A minibinder for an elongation factor G-binding protein

The target is an elongation factor G-binding protein containing a C-terminal treble-clef zinc-finger domain.

Target sequence: MRPLTRDEVRAAIANTDPGERVRLPTWFDEVTWDRIDYLAWRDPRAPVHAYLVTDIDGTALGALLRQCPSQPALASRALMCDLCRATRRFNEVSLFTARRPAKDKRHRLSTRGLHLCTDLDCHTTVTTPPPTGPHDPPAADIIAARREGLRARTAAFLCSITDTRRPTTRRR

Starting binder sequence: GDDDEPYAFEFDLATGRLLRLRDPDLSPSEVFRAAYERAVEDGLVVDYEEYLRDFEAAYAEVRRRQAQ

The two are predicted to dock like this:
């Protein structure tokens, strides 16, 4: 994705309360922007809170997420990340919630649940070369399609939280 | 395609009503806990048992609609 400034990232978070501080990660200056399709980090002071930001046509858009506690009774269950579509073990994908912003009274009092990679690193999964057979596309084409899917679903989720119209582009 | 919506559920925090369930493998207790804890954090919940009753009724209704 394109590099974002600290000011862009802070301004992008749409669902915080007035006066709520967005704390950037200590490693912000070390971000390798061309290797990611979203920026995500945990609040250094409240790690149950996480931030998710991407660029949508030159505009940074983001949300505050809250991680729900894991359910030990689900230890045998495989979970799919809603953004990267990787199916992983129960602790490798977590349920997060995002409150919709206060600007629309119909949506002010709603929250959405999102399954997301607990490490906030969908990029390792989408860039890992898959095994390919003679009838499969080249590994590079599969990776490119997975990255495009990650970008598109991240944008669609953040648009849905911020009451912004989703891109109407055809999927795949 | 259209079922690729990038979220697992949507919940009305004020009423305790489940609006949409996209992950059919989420149990009622998982959805309720995630939404109830958020409603309490936001200062919206007054009566736990009333909130749970509204949730359970809405959960059953959403499951019926999505099975059609």
């Amino acid at each position: 994705m394109r590099p974002l400034t600290r000011d862009e990232v802070r301004a992008a978070i749409a669902n915080t309360d007035p006066g709520e501080r967005v704390r950037l990660p200590t490693w912000f200056d070390e971000v390798t922007w061309d290797r990611i399709d979203y920026l995500a980090w945990r609040d250094p002071r409240a790690p149950v809170h996480a931030y998710l930001v991407t660029d949508i046509d030159g505009t940074a858009l983001g949300a505050l997420l809250r991680q729900c506690p894991s359910q030990p009774a689900l230890a045998s269950r495989a979970l799919m990340c809603d953004l990267c579509r990787a199916t992983r073990r129960f602790n490798e994908v977590s349920l997060f919630t995002a409150r919709r912003p206060a600007k629309d009274k119909r949506h002010r009092l709603s929250t959405r649940g999102l399954h997301l990679c607990t490490d906030l690193d969908c990029h390792t999964t989408v860039t890992t070369p898959p095994p390919t057979g003679p009838h499969d596309p080249p590994a590079a084409d599969i990776i490119a399609a997975r990255r495009e899917g990650l970008r598109a679903r991240t944008a669609a989720f953040l648009c849905s939280i911020t009451d912004t119209r989703r891109p109407t582009t055809r999927r795949r | 395609g259209d079922d690729d919506e990038p979220y697992a559920f949507e919940f009305d925090l004020a009423t305790g009503r489940l609006l949409r369930l996209r992950d059919p493998d989420l149990s009622p207790s998982e959805v309720f806990r995630a939404a109830y804890e958020r409603a309490v954090e936001d200062g919206l919940v007054v009566d736990y048992e009333e909130y749970l009753r509204d949730f359970e009724a809405a959960y059953a209704e959403v499951r019926r609609r999505q099975a059609q």

All structures and binding changes described here are computed, not measured, and come from a structure prediction model's assessment of each interface.

The first mutant, E10M/L44F, is predicted to weaken binding greatly. Glu10, in the binder's first strand, forms salt bridges with the target's Arg100 and Arg112, while Leu44, in a loop, only grazes target Leu109. The mutant cannot be placed reliably on the target. Methionine has no charge to offer the arginines, a likely cost, although the bulkier Phe44 may share the blame.

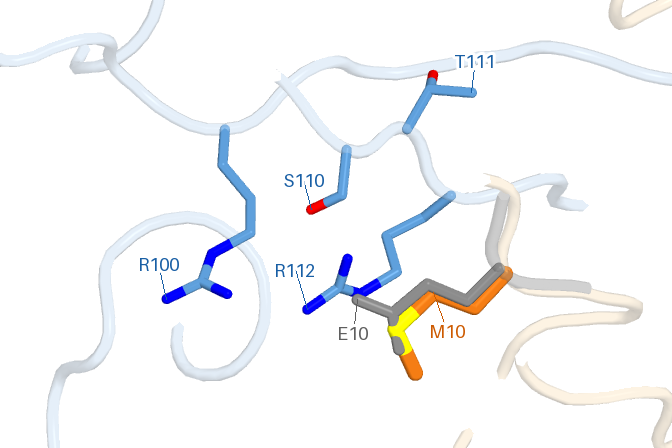
The E10M swap beside target Arg100, Ser110, Thr111 and Arg112, with the old side chain gray, the new one orange and target residues blue. These views use one predicted model apiece and draw its polar contacts as dashes; a bond that most other predictions lack is treated as absent in the text.

Y7M/R33N is expected to reduce affinity. The binder's Tyr7, in the N-terminal loop, rests against target Arg112 and Phe157, and its Arg33, in the first helix, hydrogen-bonds to target Gln71. The swaps remove an aromatic ring and shorten a long side chain, but the resulting position is too uncertain to show which matters.

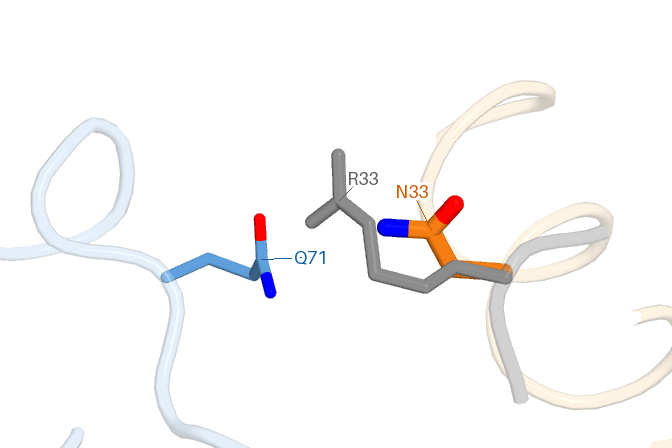
R33N near target Gln71, with the mutant laid onto the earlier design's pose.

With A14R/R38Q, the modelled interaction gets stronger. In the binder's first helix, Arg38 sits close to the like charge of target Arg99. Neutral Gln38 instead packs against that arginine and hydrogen-bonds to target Thr97, and the binder's Leu13 and Asp42 also settle against Arg99. In the loop after the first strand, Arg14 lies against target Leu109, which alanine scarcely reached. Relief of repulsion and added packing could both contribute. This mutant becomes the incumbent, the best design so far and the base for further swaps.

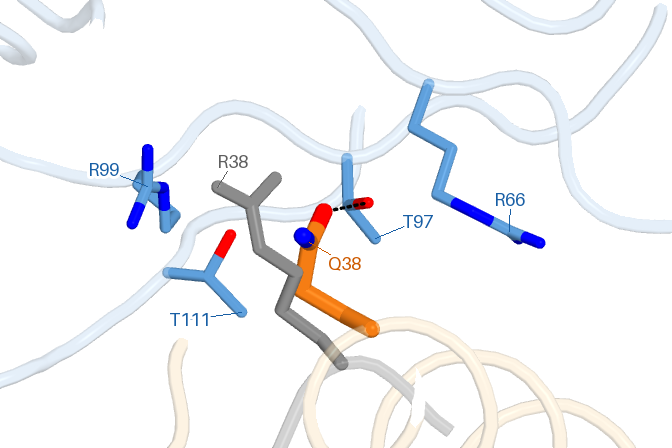
R38Q with target Arg66, Thr97, Arg99 and Thr111.

P6S/L26R is heavily disfavored by the calculation. Pro6, in the binder's N-terminal loop, nestles against target Asp82, Arg153, Ala156 and Phe157, while Leu26, in another loop, brushes target Arg77 and His115. No dependable bound arrangement emerges. Serine gives up proline's rigid, nonpolar ring, and Arg26 may bring positive charge too near Arg77.

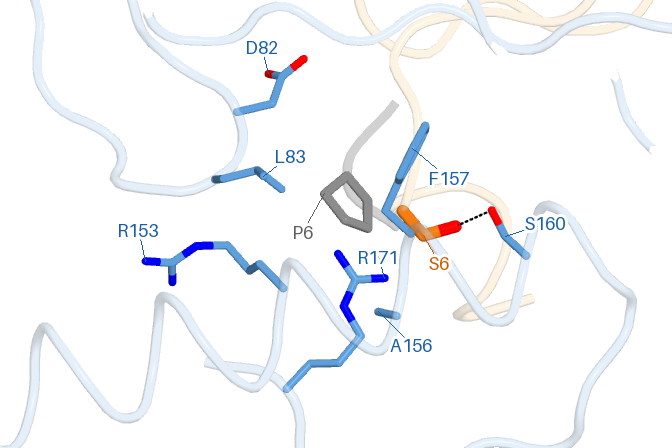
P6S among target Asp82, Leu83, Arg153, Ala156, Phe157, Ser160 and Arg171.

D23P/A34P is also far inferior by the score. The binder's loop residue Asp23 has only marginal contact with target His115, but Ala34, in the first helix, fits against target Cys68 and Leu95. Proline lacks a backbone NH and tends to disrupt helices, so Pro34 is the more obvious suspect, though the uncertain structure cannot confirm it.

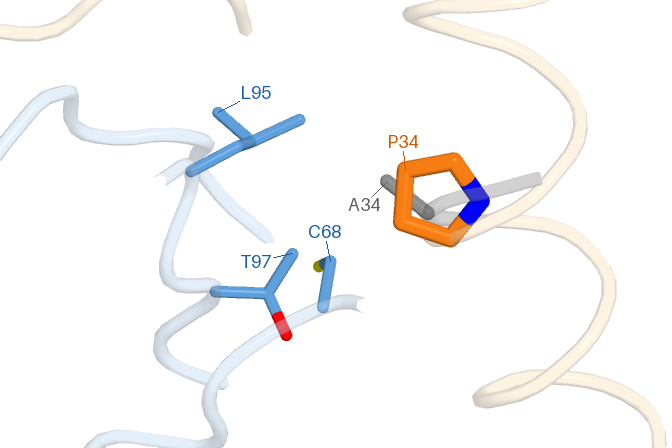
A34P beside target Cys68, Leu95 and Thr97.

P6V/A34L is predicted to weaken binding sharply, leaving no trustworthy placement. Both new side chains are nonpolar, so hydrophobicity alone seems insufficient. Valine may not reproduce the fit of the binder's Pro6 against target Ala156 and Phe157, and leucine may crowd the space beside target Cys68 and Leu95.

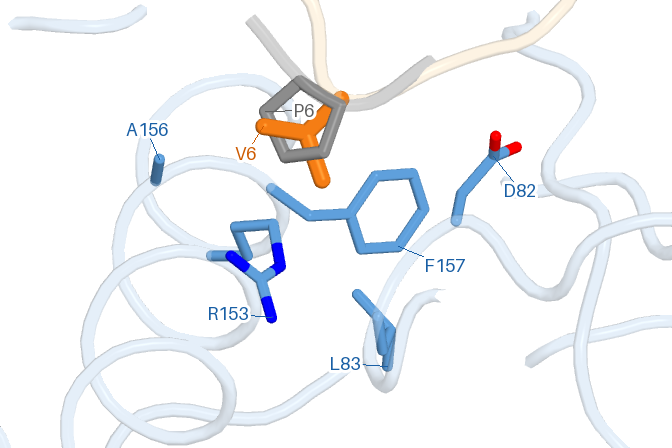
P6V with target Asp82, Leu83, Arg153, Ala156 and Phe157.

For L13A/R33E, the modelled interaction gets weaker. Just beyond the binder's first strand, Leu13 spans target Arg99, Leu109, Ser110 and Thr111. Alanine keeps the backbone hydrogen bond to Leu109 but no longer reaches Arg99 or Thr111, and Glu33 hardly meets target Gln71, where arginine packed. The binder's Arg14, Gln38 and Leu44 lose packing too, suggesting that the shorter side chains loosen the surrounding interface.

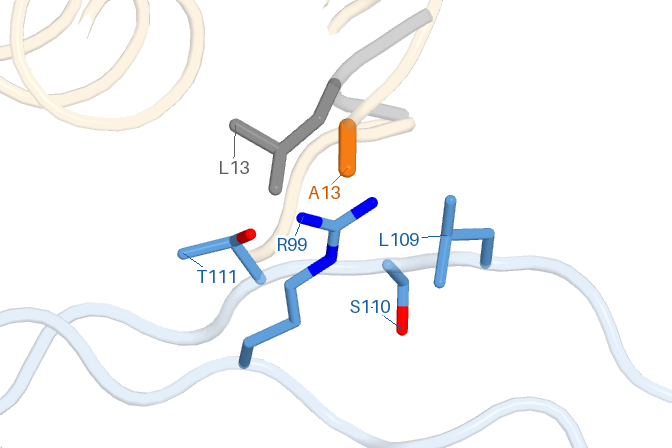
L13A beside target Arg99, Leu109, Ser110 and Thr111.

The single swap E5V is expected to enhance affinity. In the binder's N-terminal loop, Glu5 forms a salt bridge with target Arg112, whereas valine packs against Ser160 in a target helix. The binder's Gly1 gains a backbone hydrogen bond to target Arg166, while its Leu44 loses contact with Leu109. A salt bridge on an exposed loop can be worth little, and here a compact nonpolar contact apparently serves better. The incumbent now includes Val5.

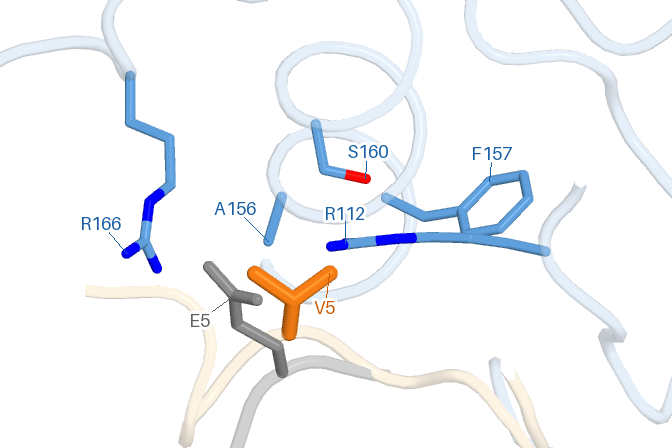
E5V with target Arg112, Ala156, Phe157, Ser160 and Arg166.

L26S/A34H is expected to reduce affinity substantially, and the mutant has no well-defined position on the target. The binder's Leu26 had lain against target His115, and its Ala34 against Cys68. Serine offers less packing surface, while histidine puts a ring where a methyl group sufficed. Crowding at position 34 would also fit the leucine mutant, though neither swap is tested alone.

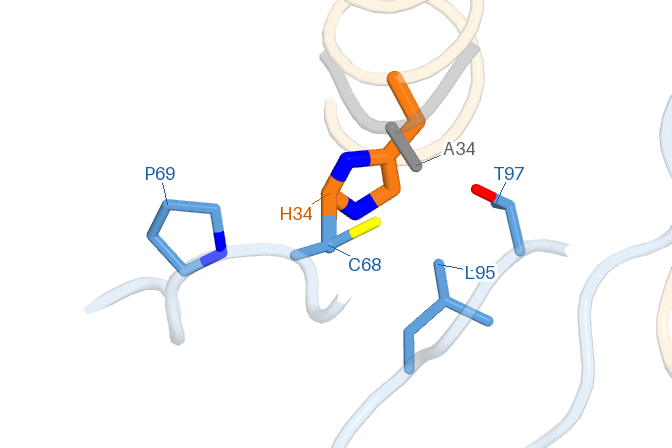
A34H near target Cys68, Pro69, Leu95 and Thr97.

The calculation strongly disfavors F11Y/D12Y, in the binder's first strand. Phe11 pairs through its backbone with target Thr111, and Asp12 forms a salt bridge with target Arg108. Tyrosine could keep the backbone bond but cannot replace the negative charge, and the added hydroxyl at position 11 may fit poorly. The model yields no credible complex in which to check either idea.

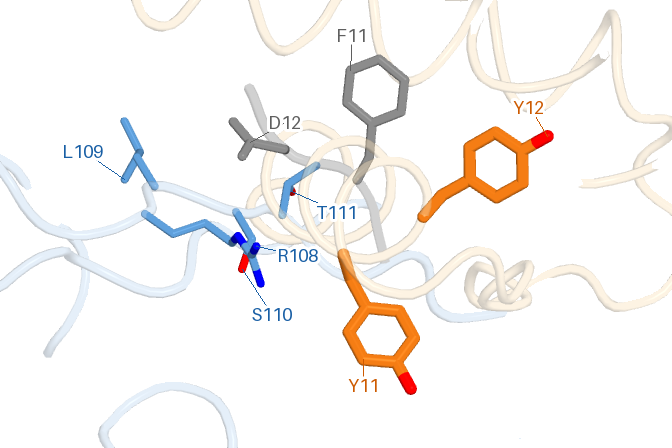
F11Y/D12Y near target Arg108, Leu109, Ser110 and Thr111, with the mutant laid onto the earlier design's pose.

Y7M, this time alone, is predicted to weaken binding. Both tyrosine and methionine at this binder loop position pack against target Arg112, so a lost partner does not explain the result. A flat aromatic ring may simply suit the arginine better than a flexible chain does.

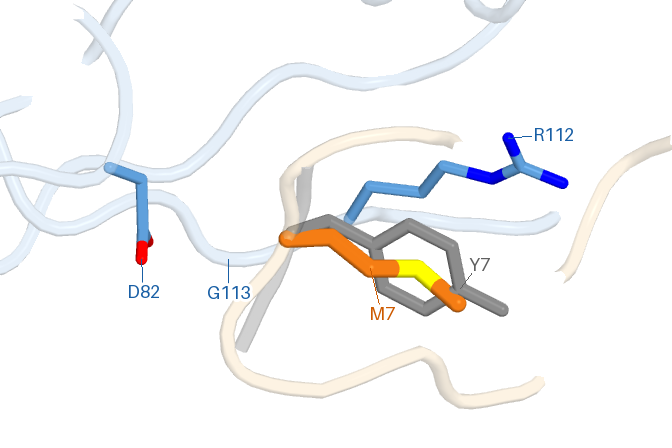
Y7M beside target Asp82, Arg112 and Gly113.

With P6N/Y7H, the modelled interaction gets much weaker and the binder's placement becomes unreliable. Its Pro6 had rested on target Asp82, Arg153 and Phe157, and its Tyr7 on Arg112. Asparagine is polar and less constrained than proline, and histidine, though aromatic, is smaller than tyrosine. Either could unsettle this stretch of loop.

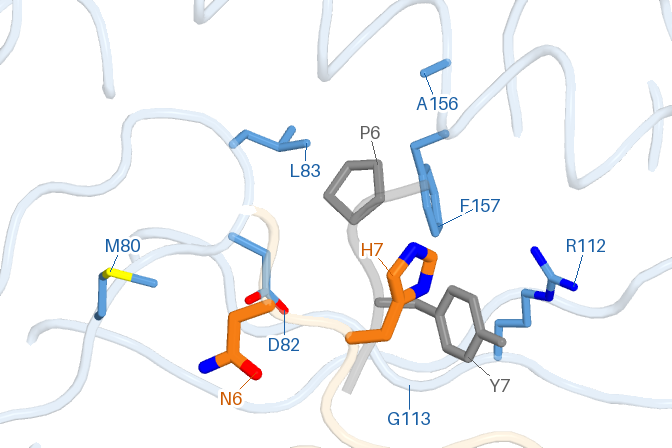
P6N/Y7H near target Met80, Asp82, Leu83, Arg112, Gly113, Ala156 and Phe157, with the mutant laid onto the earlier design's pose.

D3E/Y48R is superior by the score and becomes the incumbent. Neither position 3, near the binder's N terminus, nor position 48, in its second helix, touches the target consistently before or after the swaps. The contacts do not explain the gain.

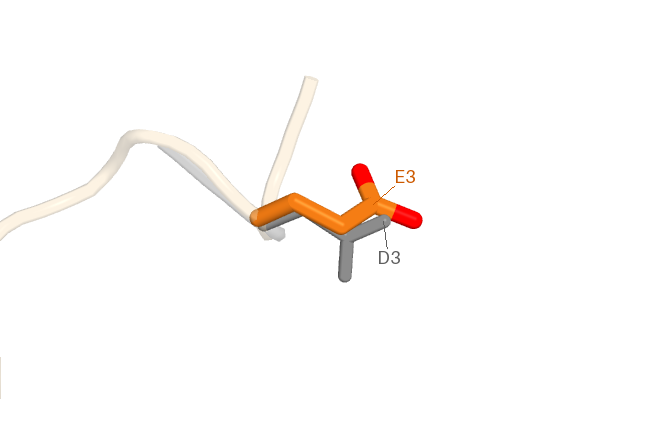
D3E, with no target residue close enough to be drawn.

L18V/R33N is predicted to weaken binding considerably. Position 18, in the binder's second strand, makes no lasting target contact with either side chain. Arg33 lies along target Cys68 and Gln71, whereas asparagine only skims Gln71. The binder's Ala34 also loses target Leu95, despite new packing of its Phe11 on Thr111 and Asp23 on His115. As with glutamate, position 33 seems to lack reach, though Val18 might also disturb the binder's fold.

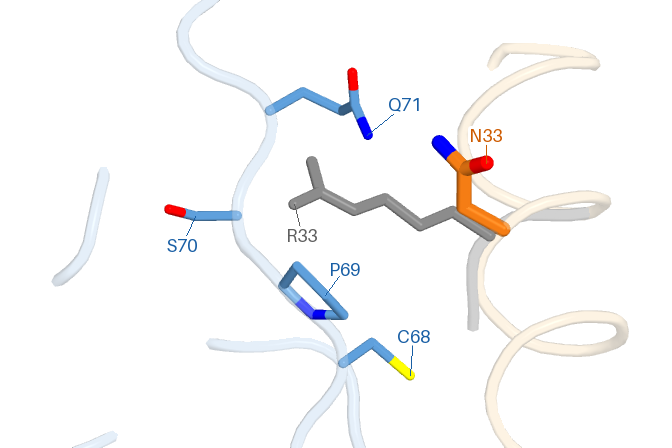
R33N beside target Cys68, Pro69, Ser70 and Gln71.

D25E/A58S is favored by the calculation. The binder's loop residue Asp25 only grazes target Arg77, while Glu25 makes a hydrogen bond to it involving the backbone. Position 58, in the second helix, has no steady target contact either way. The binder's Arg33 also gains packing and a hydrogen bond with target Pro69, the latter to its backbone. A small adjustment in seating may underlie the gain, and both swaps pass into the incumbent.

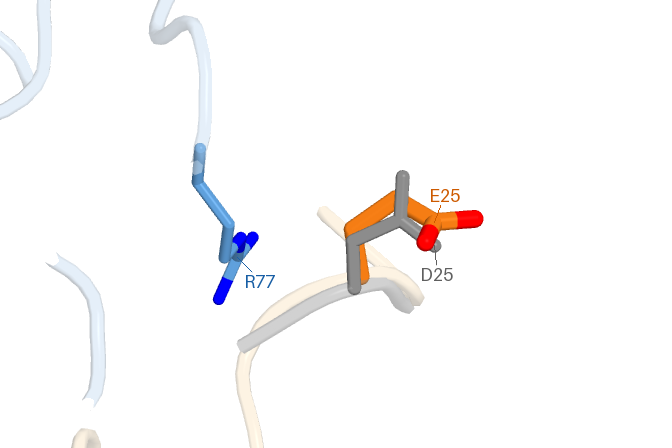
D25E with target Arg77.

D4Y/L13I is expected to reduce affinity greatly. In the binder's N-terminal loop, Tyr4 lightly touches target Arg153 and Ala156, where aspartate had no stable contact. Ile13 retains packing and the backbone bond with target Leu109 but loses Arg99, Ser110 and Thr111. The binder's Arg33 and Ala34 shed contacts as well. Isoleucine matches leucine in size but branches nearer the backbone, so shape probably matters, although Tyr4 cannot be excluded.

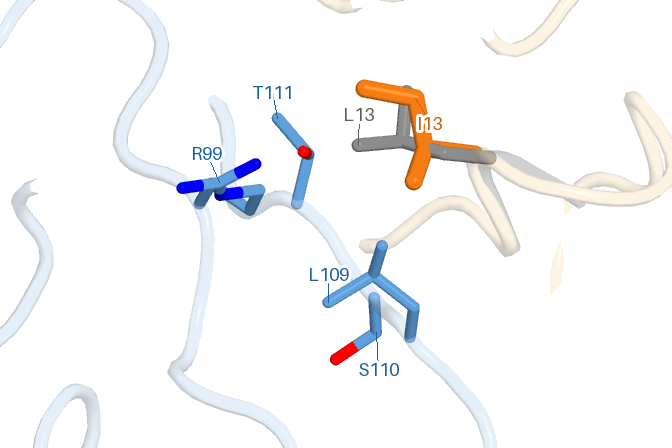
L13I beside target Arg99, Leu109, Ser110 and Thr111.

The best design overall carries D3E/E5V/A14R/D25E/R38Q/Y48R/A58S. It is predicted to bind far more strongly than the starting design, with a confidently modelled interface.

Final binder sequence: GDEDVPYAFEFDLRTGRLLRLRDPELSPSEVFRAAYEQAVEDGLVVDREEYLRDFEASYAEVRRRQAQ

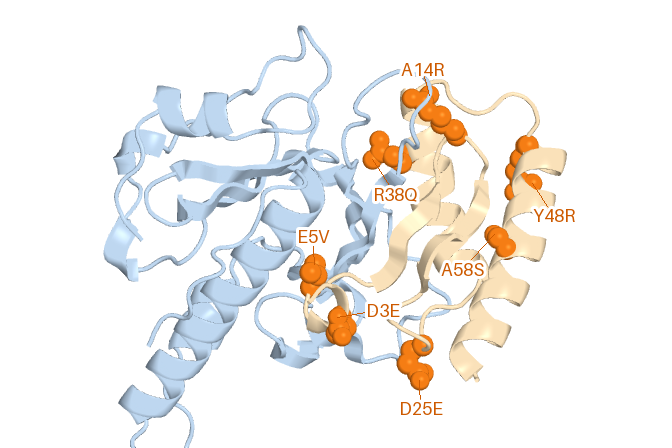
The final complex, with the target pale blue, the binder pale orange and side chains that differ from the start as orange spheres.

The predictions favor a binder whose Ala8, Phe9, Phe11 and Leu13 pair through their backbones with the target segment from Leu109 to Gly113. They also favor acidic side chains facing the target's arginines: Glu10 for Arg100 and Arg112, Asp12 for Arg108, Glu30 for Arg77, Glu37 and Glu41 for Arg66, and Asp42 for Arg99. Binder position 38 appears to suit a neutral hydrogen-bonding residue.

The preferred packing on the binder comes from a compact valine at 5, a rigid proline at 6, an aromatic tyrosine at 7, leucines at 13 and 26, long arginines at 14 and 33, and a small alanine at 34. The calculations caution against positive charge beside target Arg99, removing the acids at binder positions 10 and 12, shortening or reshaping the side chains at 13 and 33, and placing bulk or proline at 34. Only the preferences at 5 and 7 rest on single swaps; the others are inferred from paired swaps and modelled contacts.